# Design review: a minibinder against a Paraburkholderia surface-adhesin protein E-like domain

A methionine in one of the target's loops marks this site, with the binder's second helix and tail gathered around it. The target is a surface-adhesin protein E-like domain-containing protein from Paraburkholderia, and the design is a 69-residue minibinder. All structures and binding effects here are computed predictions, not experimental measurements.

Target sequence: MKKRIVLAMLVASAVAQAAEWQVVSLDATVNSAIEKTMLKRHGSHVLVWERRDYAKLQFTRQGDAYDEALMREDIDCANDTMKFLSMKMTAGGKEVSSVDQETPTMQIQPDSLAYSVERAVCTP

Starting binder: QDPAAEFPALLLEYMQERAKLKKRKKKRKKKGKKGKKEEEEELEEALKIYFRLLLAMSGMKPVEEEEEQ

In silico complex, binder last:
């Protein structure tokens, strides 16, 4: 009879470790999470990816719609400061805008979203 | 407006304008134009003001206020 048409489903996907997101803040409008597999520690500094997912479309100042912001952050656990290093906006998984430019260092305040990120990455 | 919802869009604009200014400074140094330096200093000051306003909207503070200790 006919050959087996069973596709040889090559499951090479197991080689690439999937990103692991830990939610650090959640409310009705935004879900903020950090990526756990790519934390990089240099002295008191931790480099981390933060992703904000929005329930409703948001808009850039130029009017482009996005539902997700991905930010590269440098957290100084010793001084409670941080800066943003880069940013990417996406809509439906497609990049809408990006920038690779750091900000000045800023002071993290209690009860801020940045404080939730700091606690998550600075606590062993 | 929800500050958490607005912050990434405002941050994006700041970072893009900062990147443009950095490019302008690099081109000016290559060409040595003196008059453009004064415009860049004005833009630098405007971006500093914008960033402080952005931080105030988000409840964060610039580090300079903490360095007077």
């Amino acid at each position: 009879m006919k050959k087996r048409i069973v596709l040889a489903m090559l499951v090479a996907s197991a080689v690439a470790q999937a990103a692991e997101w830990q939610v650090v803040s959640l409310d009705a409008t935004v879900n903020s999470a950090i990526e756990k597999t790519m934390l990089k520690r240099h002295g008191s500094h931790v480099l981390v990816w933060e992703r904000r997912d929005y329930a409703k479309l948001q808009f850039t100042r130029q009017g482009d719609a996005y539902d997700e912001a991905l930010m590269r952050e440098d957290i100084d656990c010793a001084n409670d400061t941080m800066k943003f290093l880069s940013m990417k906006m996406t809509a439906g998984g497609k990049e809408v805008s990006s920038v690779d430019q750091e900000t000045p260092t800023m002071q993290i305040q209690p009860d801020s979203l940045a404080y939730s990120v700091e606690r998550a990455v600075c606590t062993p | 407006q929800d500050p958490a919802a607005e912050f990434p869009a405002l941050l994006l604009e700041y970072m893009q304008e900062r990147a443009k200014l950095k490019k302008r400074k690099k081109k000016r140094k290559k060409k040595g134009k003196k008059g453009k330096k004064e415009e860049e200093e004005e833009l630098e000051e405007a971006l500093k003001i914008y960033f402080r306003l952005l931080l105030a909207m988000s409840g964060m503070k610039p580090v300079e206020e903490e360095e007077e200790q």

That methionine is target M106, contacted by binder F51, L55, M60 and V63. The binder's first helix lies across the target strands bearing F84, M87 and V99. Each trial is compared with the baseline, the best design so far, and substitutions carry forward only where stated.

## The helices over the strands and the M106 loop

Trial 1 is F51W, which on this prediction would make binding stronger. In the second helix, both rings rest against target T103, P104 and M106, and the larger indole probably covers this loop more fully. Elsewhere, binder R18 reaches target P104, binder M60 reaches target I108, and binder A9 gains a backbone hydrogen bond to target Y66. F51W enters the baseline.

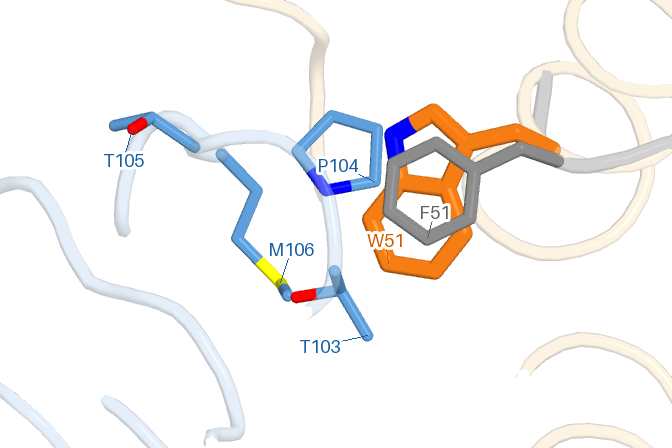
F51W beside target T103, P104, T105 and M106, with the old side chain gray, the new one orange and target residues blue. Throughout, dashed lines are the polar contacts of just the one model drawn; a bond that most other predictions lack is treated as absent in the text.

Trial 2 pairs L11K with M15S, and the predicted effect on affinity is severely detrimental. In the baseline's first helix, L11 lies against target F84 and M87, while M15 fits among target S86, M87, V99, Q101 and T103. The variant cannot be placed reliably. A charge and a small polar group probably suit this largely nonpolar patch poorly, though their effects cannot be separated.

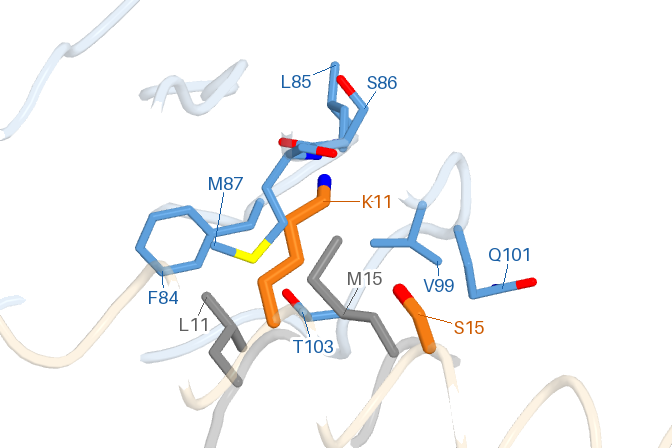
L11K and M15S, laid onto the earlier design's pose, near target F84, M87, V99 and T103.

In trial 3, the M15V variant, modelled recognition of the target is far poorer than in the baseline. Valine keeps target V99 and Q101 but loses S86, M87 and T103, and binder Q16 loses its hydrogen bond to target S97. A short, branched side chain apparently cannot fill the space that flexible methionine occupies.

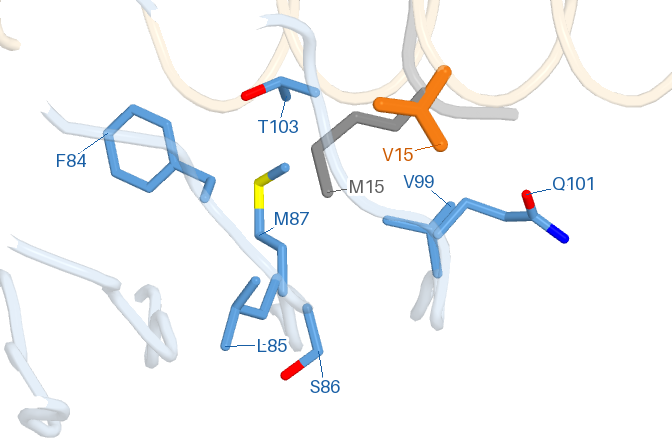
M15V among target S86, M87, V99, Q101 and T103.

## The binder's ends and the contact with target R61

Trial 4 combines K61R and E66D in the tail, and the variant is predicted to engage the target about as strongly as the baseline. Arginine preserves lysine's backbone hydrogen bond with target Q107 and its contact with Q109, as suits an exchange of long, positive side chains. Binder position 66 has no lasting partner with either acid.

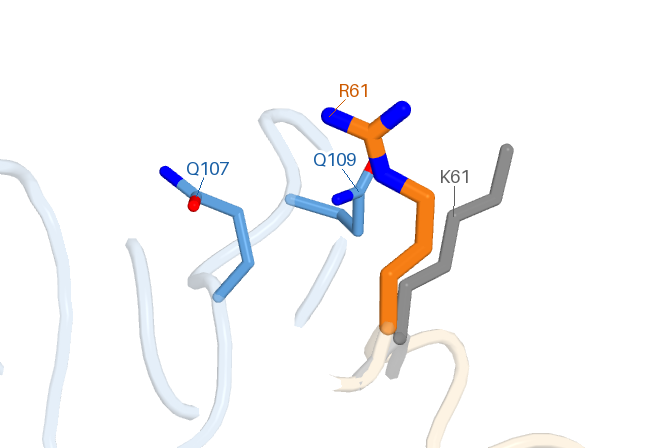
K61R beside target Q107 and Q109.

The short version for trial 5, Q1R: likely no change in predicted binding. The binder's first residue settles against the target neither as glutamine nor as arginine, so the added charge has no evident partner.

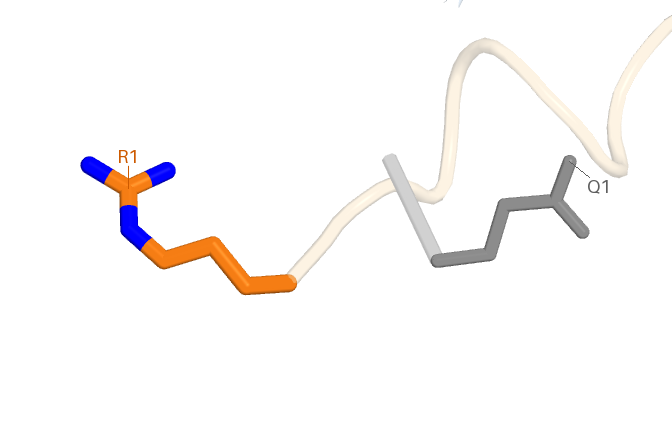
Q1R, with the old binder laid onto the new pose and no target residue close enough to draw.

Trial 6 brings A4T and E13D, and this binder is predicted to hold the target more tightly. Both lie in the first helix. Baseline A4 makes a backbone hydrogen bond to target R52, whereas threonine only grazes R52 and Y54. The shorter aspartate retains glutamate's contact and salt bridge with target R61.

Further along, binder M15 gains target F84, and binder Q16 gains a hydrogen bond to the backbone of target S98. The helix may sit more snugly, but neither substitution can take the credit alone. Both join F51W in the baseline.

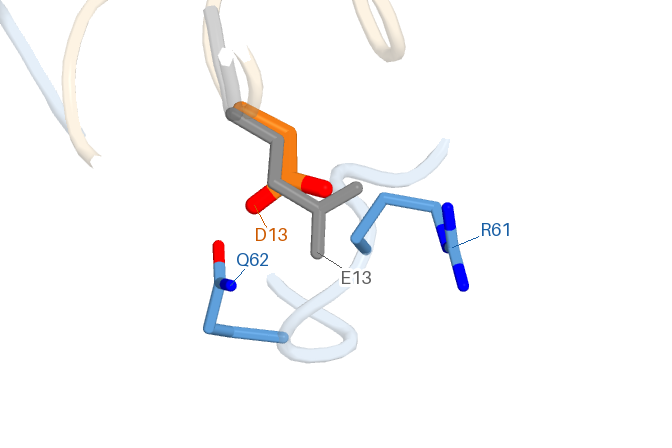
E13D beside target R61 and Q62.

## The tail and the start of the first helix

Trial 7 is K61I, which on this prediction would weaken binding. Isoleucine keeps the backbone bond with target Q107 and the contact with Q109. Nearby, binder M60 trades target Q107 for Q109, and binder V63 gains contact with target Q107 and a backbone bond with T105. These shifts do not clearly explain the loss; the position may prefer a flexible, positive side chain, which would fit the tolerated arginine.

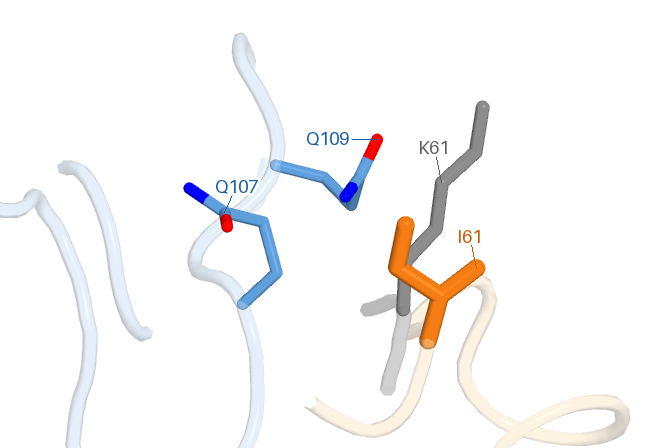
K61I beside target Q107 and Q109.

For trial 8, E64K, no effect on affinity is expected. Neither residue holds a stable contact with the target, which probably explains why this tail position tolerates a reversal of charge.

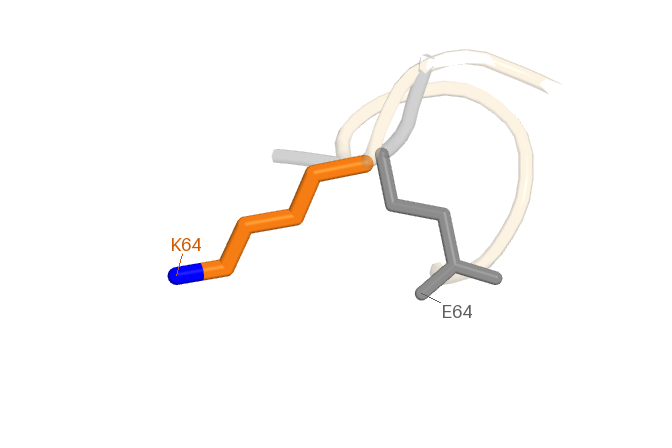
E64K, with no target residue near enough to draw.

In trial 9, with P8D and E65M, computed recognition is about equal to the baseline's. In the first helix, proline rests on target A69, while aspartate meets R52 and M71, forming a salt bridge with R52 and a hydrogen bond to Y54. Binder position 65 stays free of steady contact.

Binder D2 and T4 also pick up target T29 and V30, respectively, but binder A9 loses target Y66 and binder M60 loses target M82. Gains and losses may cancel: a new salt bridge need not improve a design.

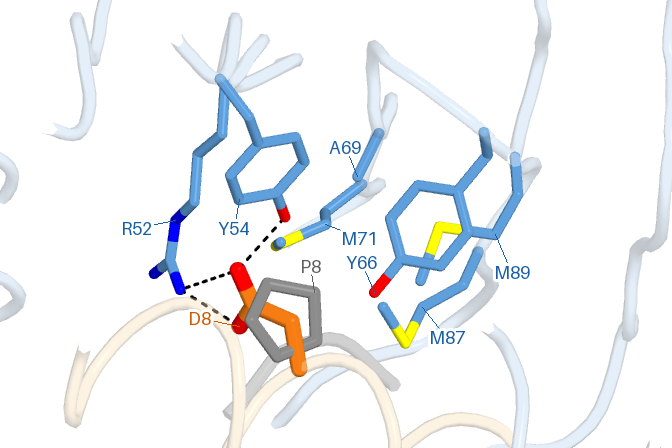
P8D among target R52, Y54, Y66, A69 and M71.

Trial 10 takes E65M alone, and the variant is modelled to engage the target about as strongly as the baseline. Like glutamate, methionine finds no steady partner here, so its nonpolar surface appears to go unused.

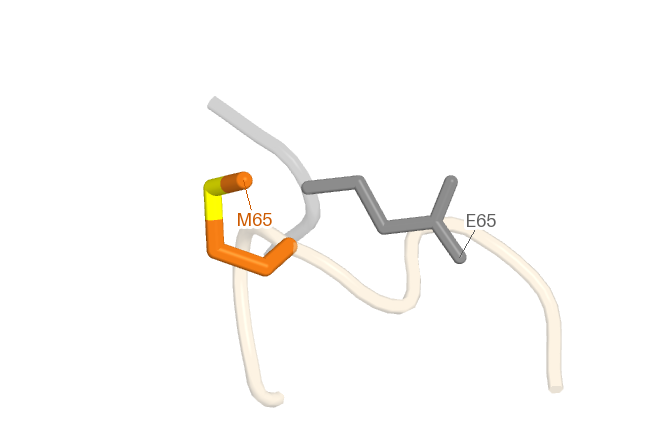
E65M, with no target residue close enough to appear.

The short version for trial 11, V63G with E65M: worse predicted binding. Binder V63 lies against target T105 and M106, and glycine gives up that packing while forming a backbone hydrogen bond with T105. Binder L12 and Q16 also lose target S98. Position 65 remains unengaged and E65M alone is neutral, so suspicion falls on the glycine.

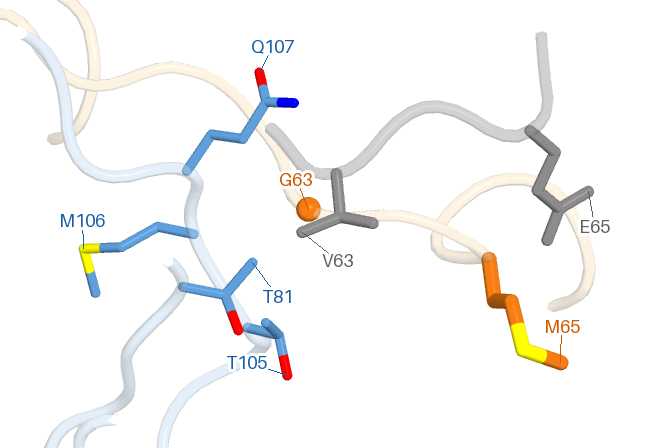
V63G and E65M, shown with target T81, T105, M106 and Q107.

Trial 12 pairs V63G with E64K, and this binder is predicted to hold the target more loosely. Glycine again exchanges side-chain contact for a backbone bond with target T105, and binder P8 loses target A69. E64K makes no steady contact and is neutral alone, which again points to the missing valine.

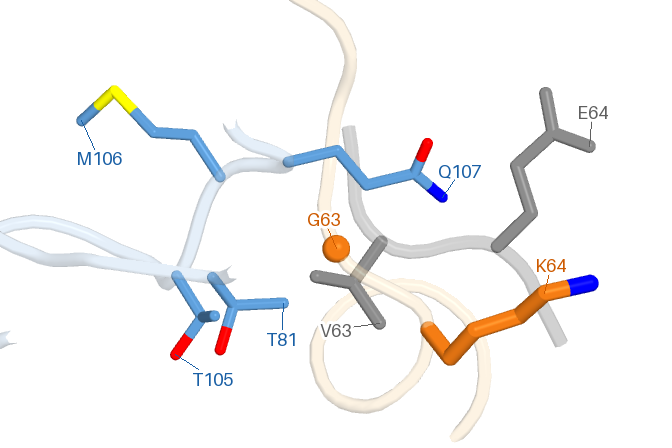
V63G and E64K, shown with target T81, T105, M106 and Q107.

## The strand face and the adjoining loop

Trial 13 combines M15Y and A19S, which on this prediction would make binding much weaker. Baseline M15 nestles among target F84, S86, M87, V99, Q101 and T103, and binder A19 touches target Q101. No dependable bound arrangement emerges for the variant. A rigid tyrosine may fit badly where methionine can bend, and serine favors a helix less than alanine does, but neither substitution is isolated.

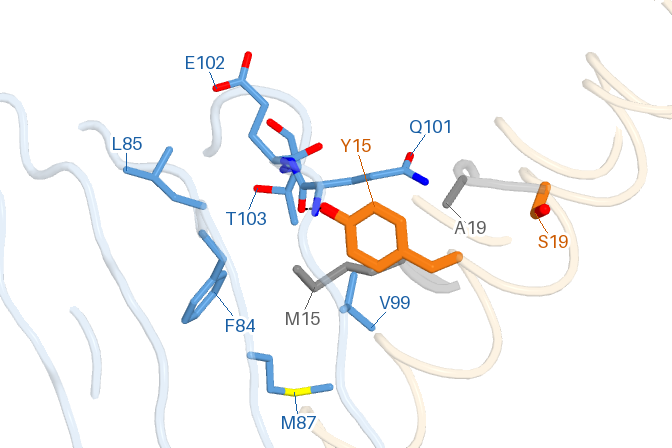
M15Y and A19S near target F84, M87, V99, Q101 and T103.

Trial 14 is V63G alone, and its predicted effect on affinity is detrimental. The backbone bond with target T105 appears once more, while side-chain contact with T105 and M106 disappears. Glycine is therefore enough to produce a loss like those in trials 11 and 12, probably by removing nonpolar contact and loosening the tail.

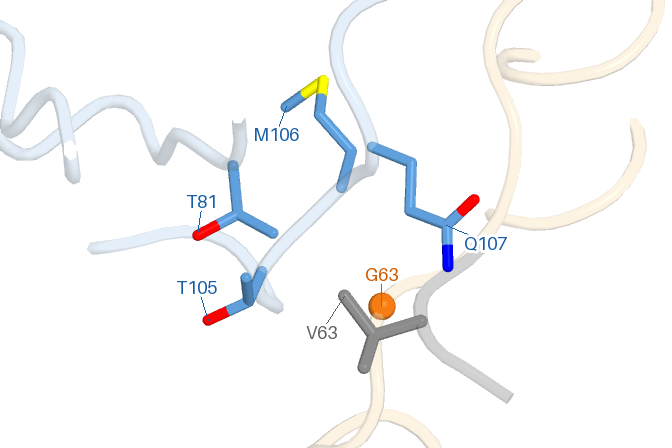
V63G beside target T81, T105, M106 and Q107.

In trial 15, with Y14T and Q16Y, predicted recognition falls far below the baseline's. In the baseline's first helix, Y14 leans on target P104, while binder Q16 touches target V99 and hydrogen-bonds to S97 and the S98 backbone. The variant's placement is too uncertain to read new contacts. Losing the ring against proline, the amide's hydrogen bonds, or both could account for the result.

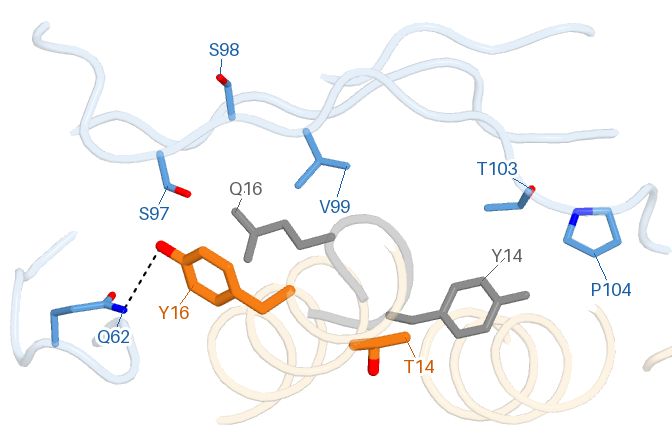
Y14T and Q16Y near target S97, S98, V99 and P104.

Trial 16 introduces L12I and S58A, and the variant is expected to engage the target less strongly than the baseline. Isoleucine keeps target M87, M89, S98 and V99 but trades T60 for S97. Binder position 58, in the second helix, only brushes target S112 either way. Branching near the backbone may suit position 12 less well, although a contribution from S58A cannot be excluded.

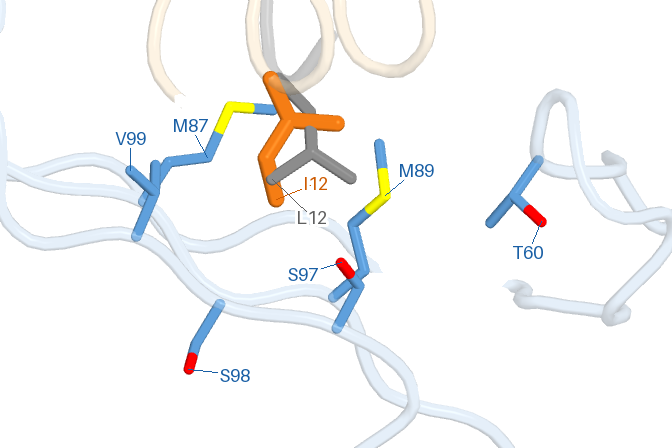
L12I among target T60, M87, M89, S97, S98 and V99.

The short version for trial 17, F7W with K61Q: binding is predicted to be weaker. Tryptophan in the first helix still meets target F84, and glutamine keeps the backbone bond with target Q107 and the contact with Q109. Binder M60 gains target Q109 but loses M82 and Q107, and binder P8 loses target A69. Removing the positive charge echoes K61I, but the larger ring could also be responsible.

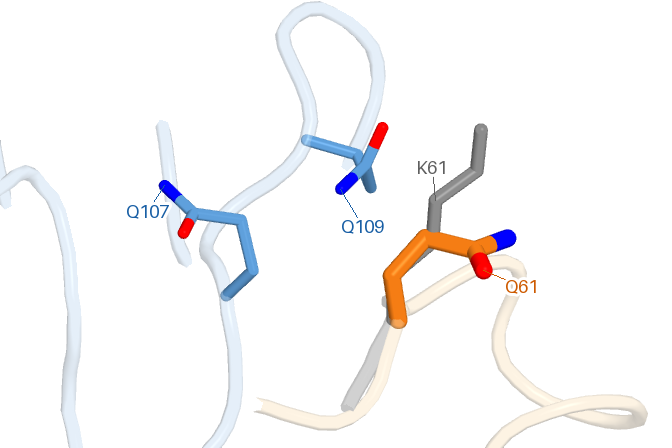
K61Q beside target Q107 and Q109.

With V63I in trial 18, the binder is predicted to hold the target much as the baseline does. Isoleucine retains target T105 and M106 and also reaches T81. Taken with the glycine variants, this suggests that a branched nonpolar side chain is useful here and that valine is already large enough.

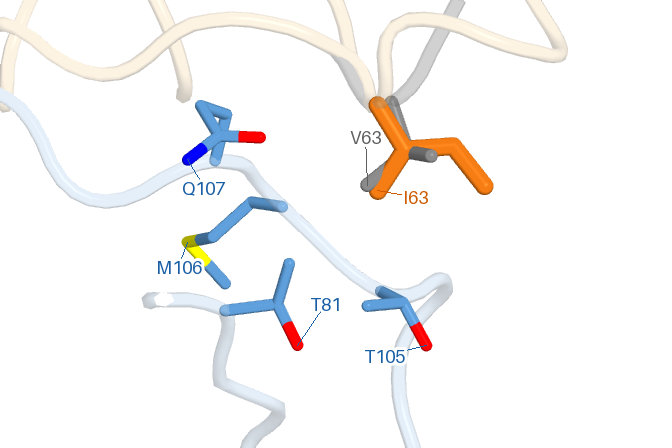
V63I beside target T81, T105, M106 and Q107.

Trial 19 pairs D2L with W51I, which on this prediction would weaken binding greatly. Leucine removes an acid that sits close to the like-charged target D27, but finds no steady contact. Isoleucine keeps target T103 and P104 yet no longer reaches M106, and binder M15 loses target M87 and T103. Given trial 1, loss of the large ring is the more plausible cause, though it is not isolated here.

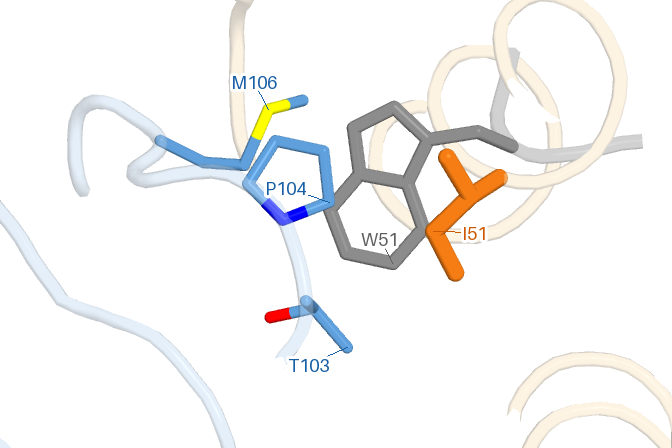
W51I beside target T103, P104 and M106.

## The whole interface

The best design overall is the baseline set in trial 6, carrying A4T, E13D and F51W. It is predicted to bind far better than the starting design, and its interface is modelled with confidence.

Final binder: QDPTAEFPALLLDYMQERAKLKKRKKKRKKKGKKGKKEEEEELEEALKIYWRLLLAMSGMKPVEEEEEQ

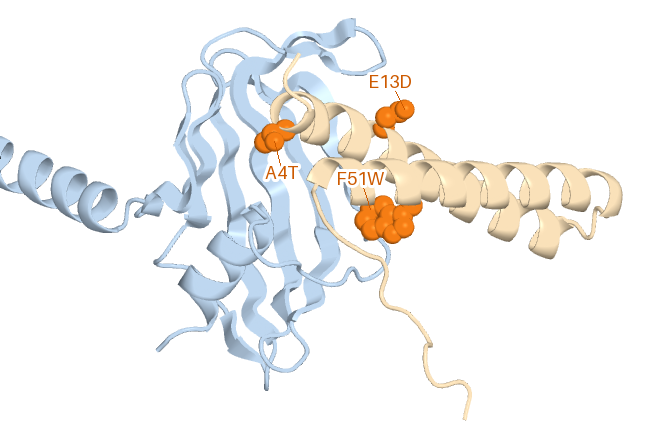
The final complex, with the target pale blue, the binder pale orange and the side chains of A4T, E13D and F51W as orange spheres.

The predictions favor a nonpolar first-helix face, with binder F7, L11, L12 and M15 covering target F84, M87, M89 and V99. Position 15 appears to need methionine's length and flexibility. Around that face, the favored design has an acid at position 13 for target R61 and a glutamine at 16 for target S97 and S98. The benefit of binder T4 and D13 is supported only as a pair.

Along the target's M106 loop, the predictions favor a large aromatic at binder position 51, lysine or arginine at 61, and valine or isoleucine at 63. The substitutions tried at binder positions 1 and 64 to 66 make little predicted difference.

The predictions argue against M15V, K61I and V63G individually. They also disfavor the pairs L11K with M15S, M15Y with A19S, Y14T with Q16Y, and D2L with W51I, and less severely L12I with S58A and F7W with K61Q. On this target, they favor preserving nonpolar coverage over trading it for an extra polar bond.